Tuning a nanobody against a WG repeat protein

The target was a WG repeat-containing protein from Campylobacterales, or possibly one domain of it. The binding site ran across strands and loops where tryptophans sat among aspartates, offering broad aromatic faces beside negative charges. The binder was a nanobody of 124 residues.

Target sequence: MARVELNRRWGFIDRSGKFVIEPKFDDAWNFNEGLAGVKLNGKYGFIDKNGEFVIKPNFDDAWYFREGLASVGLNGKIGLIDKSGKFVIKPKFDDAWNFNEGLAGVKLNGKYGFIDKSGKIVIEPIFDDIDY

Starting nanobody: QVQLVESGGGLVQAGGSLTLSCVASGRTSDIYAIGWFRQAPGKEREFVAAISWRFSSTNYADSVKGRFTISRDDAKNTVYLQMNSLKPEETAVYYCAASEENGVRRRPRYYDYWGQGTQVTVSS

Here is the predicted structure of the unmutated complex.
């Protein structure tokens, strides 16, 4: 499926150009790991390939699923949810990076540390910068 | 694909101000962050500032904190770099870059798309 915009609304088409999901979203990401982040009435949620919400619109911002997790924004903070919409990490970070070898860089109060995929802080946010 | 076009460069006296603009077009919904980098003659590209396209996160090089401000205008797909109290050593080509990776990162290798650059010349 390809995401397309028609009349300022996003939907999804098949290879023949026929809508599988009619244009209705204010914004949309490509499907990744079976879910697509979409914006409806100013809030982000996630839909399946049939266009049905698996995670209702509730977040101020959202990113796509990768390795079973997605970054979501609420009240200016970043958290992580699983594919059921359950918080692995409640919104608290200033920034969050992609996981690499089971760890992701996170920024809290201007400092960097690392978390694992369960949301456990592995390296406390005390560093001015990180690279991996 | 994403295209980035910088503007706002020019000649300014030391202590002066400039505002750079970076307009993004194409598949801009895939962008996580936009950053500004600069390259003086004979030097490597160095990080200046970056901002999340999605979240409120920013990152600044220590040398510009308190003098430069990065901001965005979502309606125009534009990121601005307000540069105050400019120094002659900040003469460089300024590049806008975009990343599809999570994180508002400082290293050029994390940025997938680059603009053509805009010249900033700070005279003494």
């Amino acid at each position: 499926m390809a995401r397309v915009e028609l009349n300022r609304r996003w939907g999804f088409i098949d290879r023949s150009g026929k809508f599988v999901i009619e244009p209705k979203f204010d914004d949309a990401w490509n499907f990744n790991e079976g879910l697509a982040g979409v914006k409806l009435n100013g809030k982000y949620g996630f839909i399946d390939k049939n266009g049905e919400f698996v995670i209702k619109p509730n977040f101020d911002d959202a990113w796509y699923f990768r390795e079973g997790l997605a970054s979501v924004g609420l009240n200016g903070k970043i958290g992580l949810i699983d594919k059921s919409g359950k918080f692995v990490i409640k919104p608290k970070f200033d920034d969050a990076w992609n996981f690499n070898e089971g760890l992701a860089g996170v920024k809290l109060n201007g400092k960097y540390g690392f978390i694992d995929k369960s949301g456990k802080i592995v390296i406390e946010p005390i560093f001015d910068d990180i690279d991996y | 694909q994403v295209q980035l076009v910088e503007s706002g460069g020019g000649l300014v006296q030391a202590g002066g101000s400039l505002t750079l603009s970076c307009v993004a077009s194409g598949r801009t919904s895939d962008i996580y962050a936009i950053g500004w980098f600069r390259q003086a003659p004979g030097k490597e590209r160095e990080f200046v500032a970056a901002i999340s396209w999605r979240f409120s996160s920013t990152n600044y090089a220590d040398s510009v904190k308190g003098r430069f401000t990065i901001s965005r205008d979502d309606a125009k797909n534009t990121v601005y770099l307000q540069m105050n109290s400019l120094k002659p050593e900040e003469t460089a080509v300024y590049y806008c870059a975009a990343s599809e990776e999570n994180g508002v990162r400082r290293r050029p290798r994390y940025y997938d798309y680059w603009g053509q650059g805009t010249q900033v010349t700070v005279s003494s």

Residues are numbered sequentially along each chain, without an antibody numbering scheme. Every structure and every effect on binding here was computed from a predicted interface, and none was measured. Each mutant was built on the best design so far, the incumbent.

The first mutant changed asparagine 102 to leucine in the binder's CDR3, and its predicted hold on the target was stronger. Asn102 had hydrogen-bonded to the target's Trp63 and Ser71 while resting against Trp97 and Asn98. Leucine gave up those bonds and packed against Trp63, Trp97 and Asn98, and the binder's Arg105 gained a hydrogen bond to Asn98. A nonpolar side chain probably suited the space between the tryptophans better. This became the incumbent.

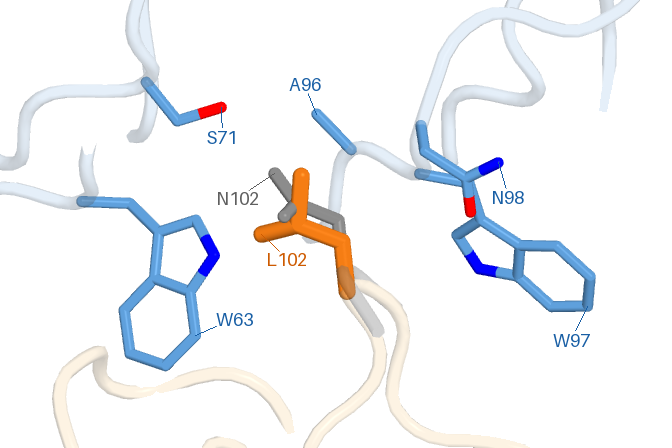
Asparagine 102 to leucine near the target's Trp63, Ser71, Trp97 and Asn98, with the old side chain gray, the new one orange and target residues blue. In every panel, a dashed line is a polar contact in that particular model; a bond that most other predictions lack is treated as absent in the text.

With serine 56 changed to tyrosine, arginine 105 to lysine and tyrosine 110 to phenylalanine, the binder was predicted to bind less strongly. Each position lost a hydrogen bond to the target: 56 in CDR2 to the Gly76 backbone, and 105 and 110 in CDR3 to Asn98 and Asp131. Tyr56 found no lasting contact, while the other two still packed. Any of these losses could have mattered.

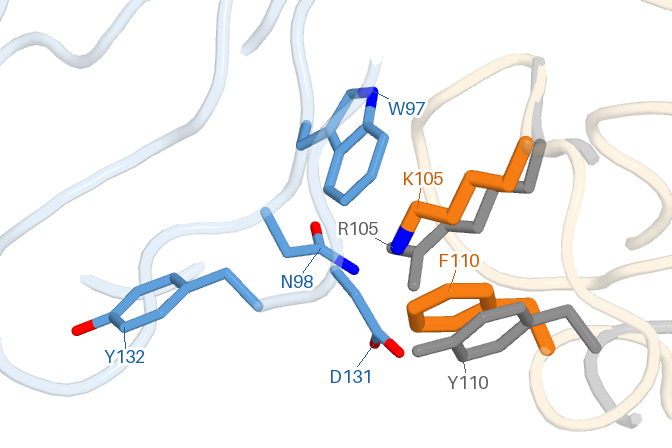
Tyrosine 110 to phenylalanine and arginine 105 to lysine, with the target's Trp97, Asn98 and Asp131.

Changing tyrosine 32 to arginine, asparagine 59 to aspartate and leucine 102 to tryptophan gave a mutant expected to bind far less tightly than the incumbent. It had no reliable placement on the target. In CDR1, Tyr32 had packed on the target's Trp63 and bonded to Asp95, while Asn59 in CDR2 had bonded to Tyr112. Tryptophan may also have overfilled leucine's space, but the effects could not be separated.

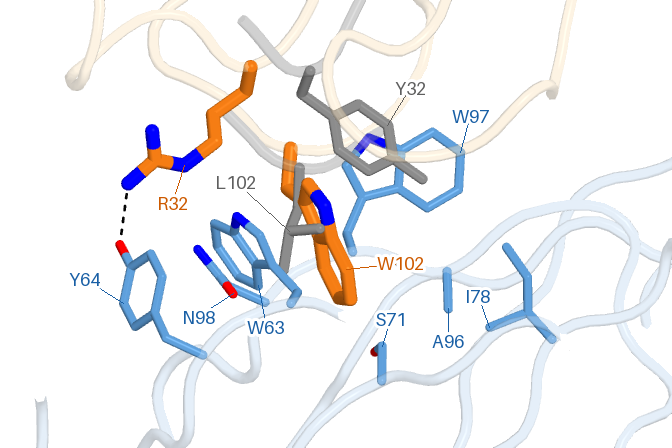
Leucine 102 to tryptophan and tyrosine 32 to arginine, with the target's Trp63, Trp97 and Asn98.

The valine 104 to isoleucine mutant performed far worse than the incumbent in the prediction. Val104 in CDR3 had met the target's Asp95 through both packing and a backbone hydrogen bond. Isoleucine adds just one carbon, yet the binding mode became uncertain. The fit may have been tight, though the contacts did not explain so large a drop.

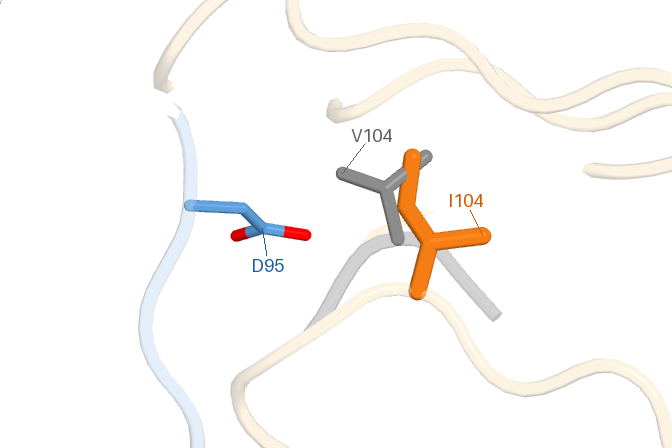
Valine 104 to isoleucine beside the target's Asp95.

After isoleucine 31 went to asparagine, tyrosine 32 to phenylalanine and serine 57 to glycine, the modelled grip was much weaker, with no dependable pose. Ile31 had only brushed the target's Trp63. Phenylalanine lacked the hydroxyl that Tyr32 offered the target's Asp95, and glycine removed a CDR2 side chain that had touched Asp95 and bonded to the Asp94 backbone. Weakening both contacts around Asp95 was one possible cause.

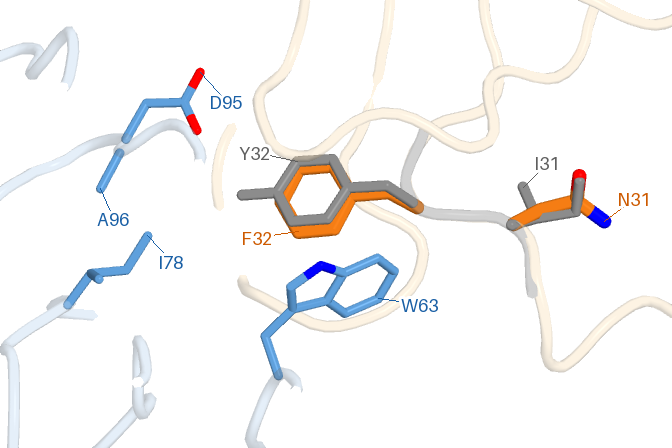
Tyrosine 32 to phenylalanine and isoleucine 31 to asparagine, with the target's Trp63 and Asp95.

Mutating serine 29 to alanine, leucine 102 to isoleucine and tyrosine 110 to aspartate lowered predicted binding. Position 29 in CDR1 traded a hydrogen bond to the target's Arg3 for packing on Trp29. Ile102 kept only Trp97 of leucine's partners, and Asp110 put a negative charge beside the target's Asp131, probably repelling a former partner. The binder's Tyr32 also lost its bond to Asp95, and Ser57 its packing there.

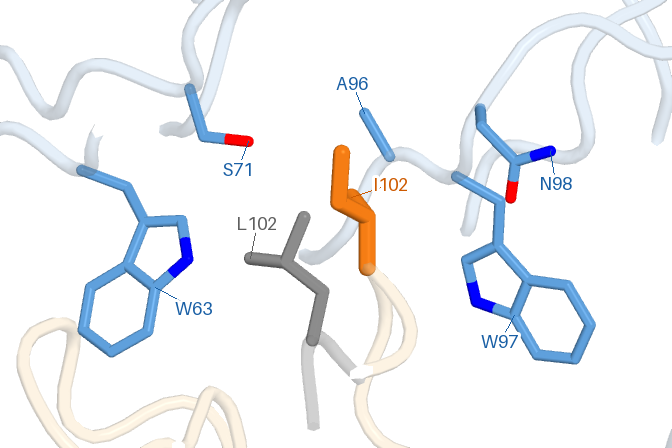
Leucine 102 to isoleucine, with the target's Trp63, Trp97 and Asn98.

Phenylalanine 55 to aspartate, on its own, was expected to bind far less tightly. The CDR2 ring had nestled against the target's Asp61, Ala62, Trp63, Ser71, Val72, Gly73 and Ile78, and the mutant could not be placed with confidence. Aspartate likely failed to fill that patch while bringing a like charge close to Asp61.

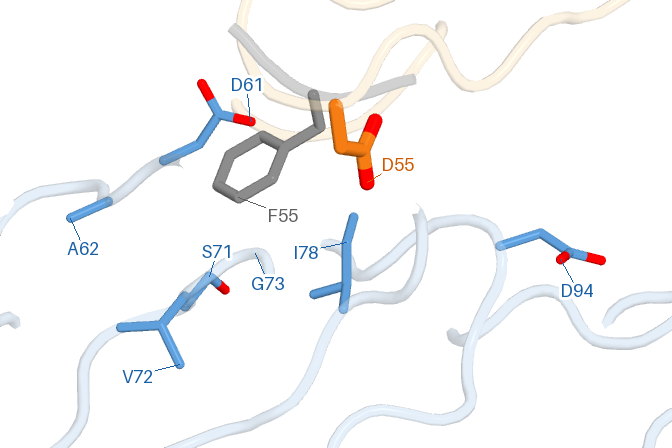
Phenylalanine 55 to aspartate, overlaid on the incumbent's pose, with the target's Asp61, Ala62, Val72 and Ile78.

A mutant combining arginine 54 to phenylalanine, asparagine 59 to aspartate and arginine 109 to tyrosine fared far worse computationally, and its pose was uncertain. Arg54 in CDR2 had lain against the target's Trp29 and Trp63, Asn59 had bonded to Tyr112, and Arg109 in CDR3 had formed a salt bridge with Asp131. All three mutations made the binder more negative, plausibly a poor match for this acidic surface.

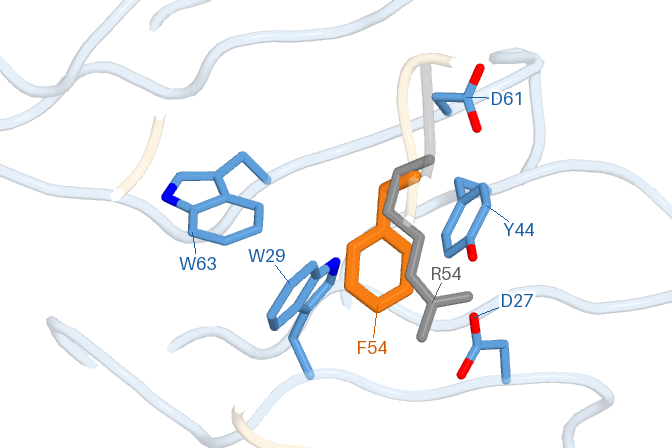
Arginine 54 to phenylalanine, with the target's Asp27, Trp29, Asp61 and Trp63.

With arginine 54 to isoleucine, serine 57 to alanine and arginine 105 to tryptophan, the predicted hold was far weaker. No trustworthy pose emerged. Ser57's bond to the target's Asp94 backbone was removed, along with two arginines that had lain against target tryptophans. Arginine's flat, charged end pairs well with aromatic rings, which hydrophobic replacements may not have matched.

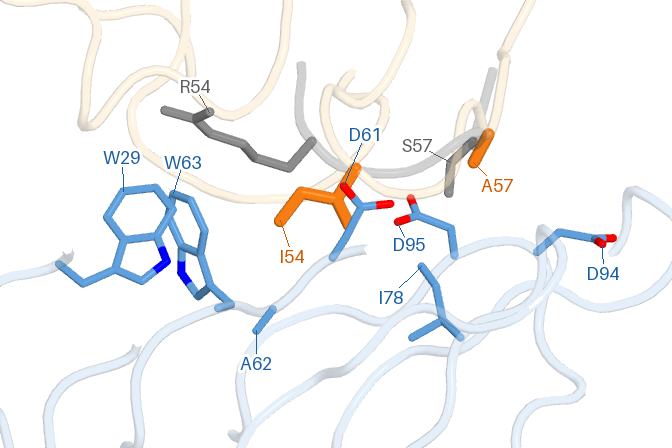
Arginine 54 to isoleucine and serine 57 to alanine, overlaid on the incumbent's pose, with the target's Trp29, Trp63, Asp94 and Asp95.

When phenylalanine 55 to aspartate was joined by glutamate 100 to alanine and arginine 106 to tyrosine, the binder was predicted to bind far less strongly, without a settled pose. In CDR3, Glu100 had grazed the target's Trp63 and Arg106 had packed on Asp129. Losing the Phe55 ring had been enough by itself, so this said little about the other two.

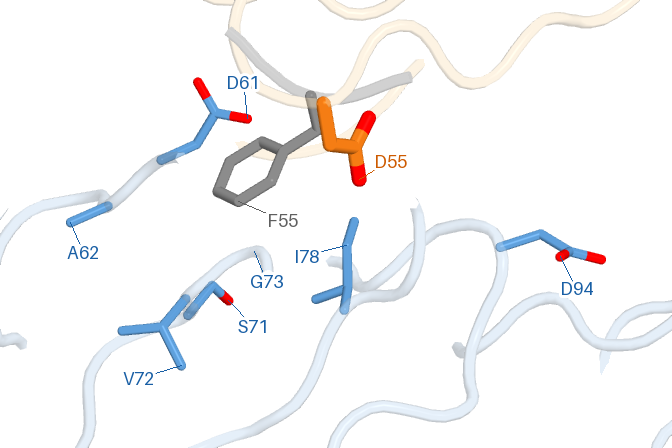
Phenylalanine 55 to aspartate, overlaid on the incumbent's pose, with the target's Asp61, Ser71, Gly73 and Ile78.

The glycine 103 to leucine mutant was expected to bind much less tightly and had no clear binding mode. Gly103 in CDR3 had only skimmed the target's Asp95, Ala96 and Trp97. Glycine allows close approach and unusual backbone angles, so leucine may have crowded the target or bent the loop.

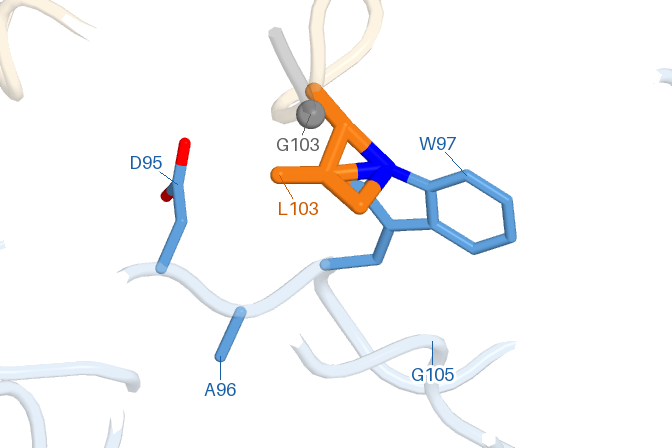
Glycine 103 to leucine, with the target's Asp95, Ala96 and Trp97.

Isoleucine 31 to tyrosine, asparagine 59 to tyrosine and leucine 102 to phenylalanine together performed far worse in the model, which could not place the binder reliably. Rings replaced a light touch on the target's Trp63, a hydrogen bond to Tyr112 and the leucine between Trp63 and Trp97. Excess bulk was plausible, though no single position could be blamed.

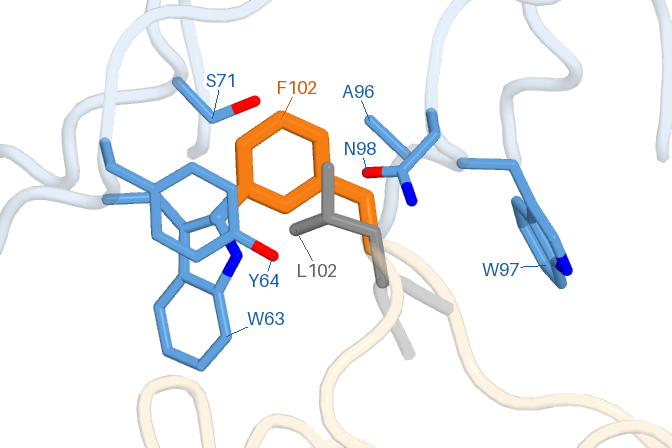
Leucine 102 to phenylalanine, with the target's Trp63, Ser71, Trp97 and Asn98.

In the mutant with serine 29 to valine, arginine 54 to tyrosine and arginine 105 to glutamate, the computed hold was far weaker and the pose doubtful. Valine could not repeat serine's bond to the target's Arg3. The arginines on the target's tryptophans were again replaced, this time with a charge reversal that probably sat badly near so many aspartates.

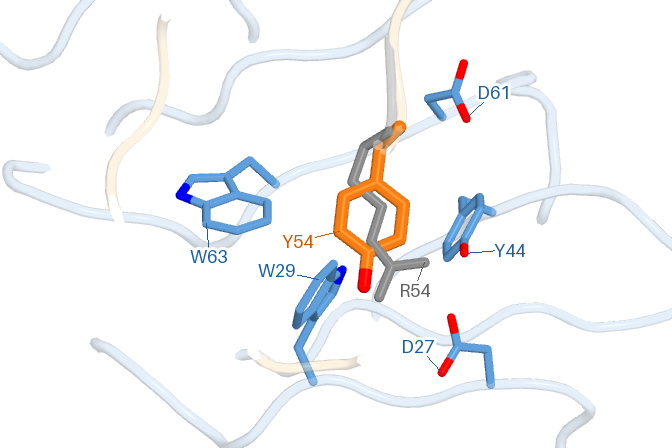
Arginine 54 to tyrosine, overlaid on the incumbent's pose, with the target's Asp27, Trp29 and Trp63.

Changing aspartate 30 to glutamate, serine 57 to alanine and arginine 106 to asparagine made the binder bind more strongly in the prediction. In CDR1, position 30 went from brushing the target's Trp63 to brushing both Trp63 and Asn30. Ala57 lost the bond to the Asp94 backbone but still packed on Asp95, and Asn106 replaced packing on Asp129 with a hydrogen bond. That bond may have helped, but no mutation was tested alone. All three entered the new incumbent.

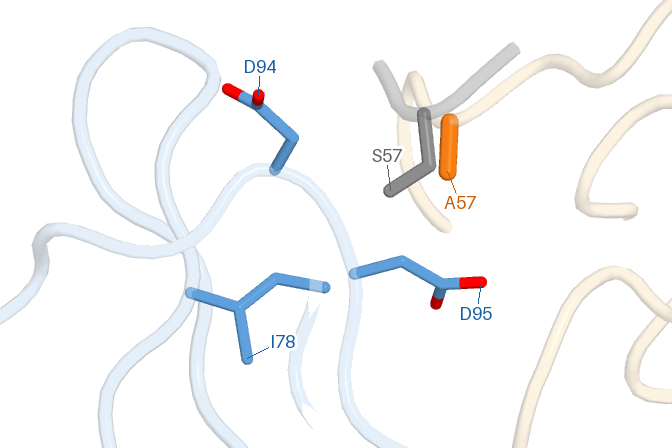
Serine 57 to alanine, with the target's Ile78, Asp94 and Asp95.

The serine 29 to histidine mutant was expected to bind more tightly than that incumbent. Serine had offered just a hydrogen bond to the target's Arg3. Histidine packed against Arg3, Ala28 and Trp29 and bonded to the Ala28 backbone, suggesting that a polar ring could cover more surface while still hydrogen-bonding. It was carried forward.

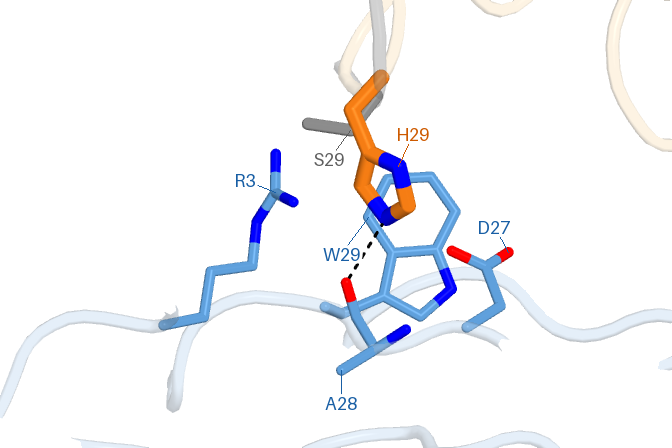
Serine 29 to histidine, with the target's Arg3, Ala28 and Trp29.

The arginine 105 to serine mutant performed worse in the prediction. Arginine had packed on the target's Trp97 and bonded to Asn98, whereas serine bonded to Trp97 and touched Tyr132. The binder's Tyr110 also gained packing on Tyr132, but its Arg107 lost a salt bridge and packing with Asp131, and Val104 lost packing on Asp95. The long side chain apparently helped seat the surrounding loop.

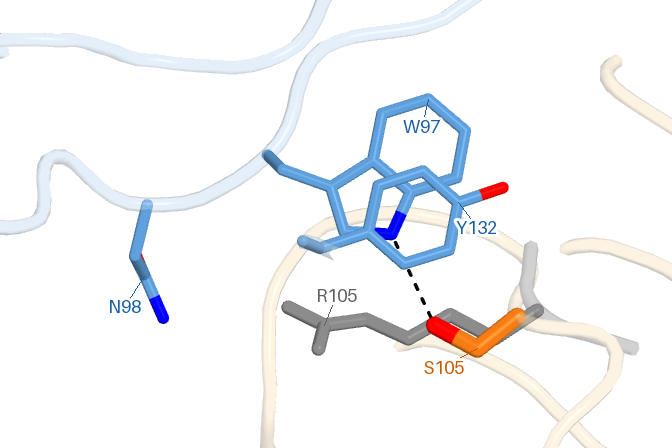
Arginine 105 to serine, with the target's Trp97, Asn98 and Tyr132.

With serine 56 to isoleucine, alanine 57 to glutamine and arginine 105 to proline, the predicted grip was far weaker and no convincing pose remained. Isoleucine had no hydroxyl for the target's Gly76 backbone, and glutamine added bulk beside Asp95. Proline removed the arginine that reached Trp97 and Asn98 and may have distorted CDR3. Any could have contributed.

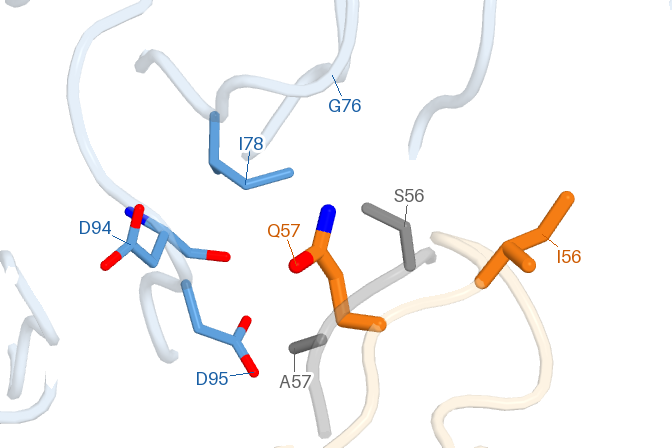
Alanine 57 to glutamine and serine 56 to isoleucine, with the target's Gly76, Asp94 and Asp95.

Valine 104 to isoleucine, retried on the newer incumbent, was predicted to bind less strongly, a milder drop than before. Ile104 kept the backbone bond to the target's Asp95 but lost the packing. The binder's Asn59 gained a bond to the target's Lys107, but Arg105 lost its bond to Asn98, Arg107 its bond to the Ile130 backbone, and Tyr110 its packing on Trp97. The extra carbon seemed to nudge CDR3 out of position.

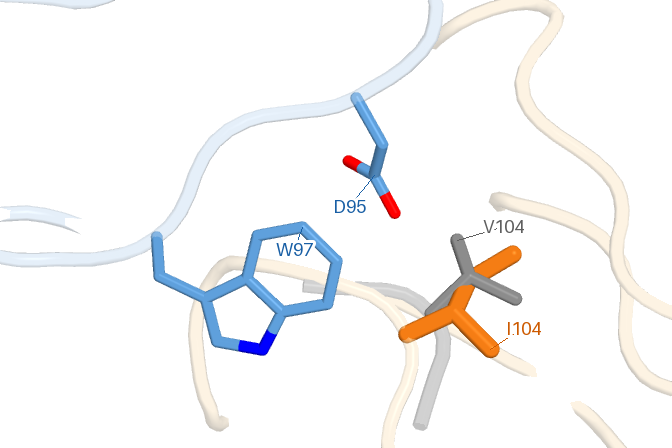
Valine 104 to isoleucine, with the target's Asp95 and Trp97.

The best design overall therefore carried His29, Glu30, Ala57, Leu102 and Asn106. It had a confidently modelled interface and was predicted to bind far better than the start.

Final nanobody: QVQLVESGGGLVQAGGSLTLSCVASGRTHEIYAIGWFRQAPGKEREFVAAISWRFSATNYADSVKGRFTISRDDAKNTVYLQMNSLKPEETAVYYCAASEELGVRNRPRYYDYWGQGTQVTVSS

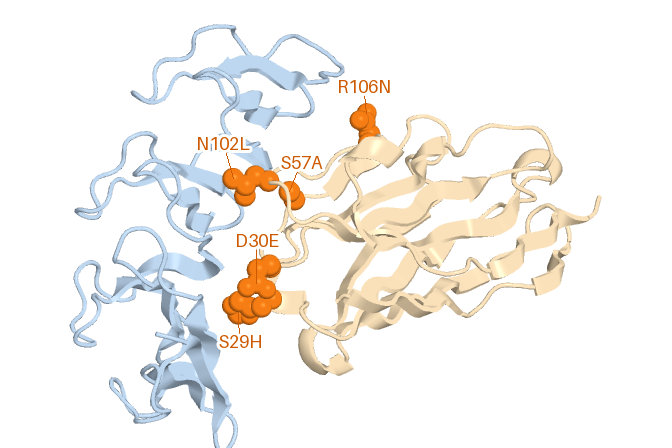
The final complex, with the target pale blue, the binder pale orange and side chains that differ from the start as orange spheres.

For this target, the predictions favored a binder with phenylalanine at 55 against the patch around the target's Val72 and Ile78, leucine at 102 between Trp63 and Trp97, and histidine at 29 beside Arg3 and Trp29. They favored glycine at 103 and valine at 104 along the target's Asp95 and Ala96, and arginine at 105 on Trp97. With less direct evidence, they supported keeping the binder's Tyr32 and Arg54 on Trp63, small residues at 56 and 57, Asn59 by Tyr112, and Asn106, Arg107, Arg109 and Tyr110 facing the target's Asp129 and Asp131. They argued against acidic side chains at 55 or 110, extra bulk from 102 to 104, and stripping away the arginines that lay on the target's tryptophans.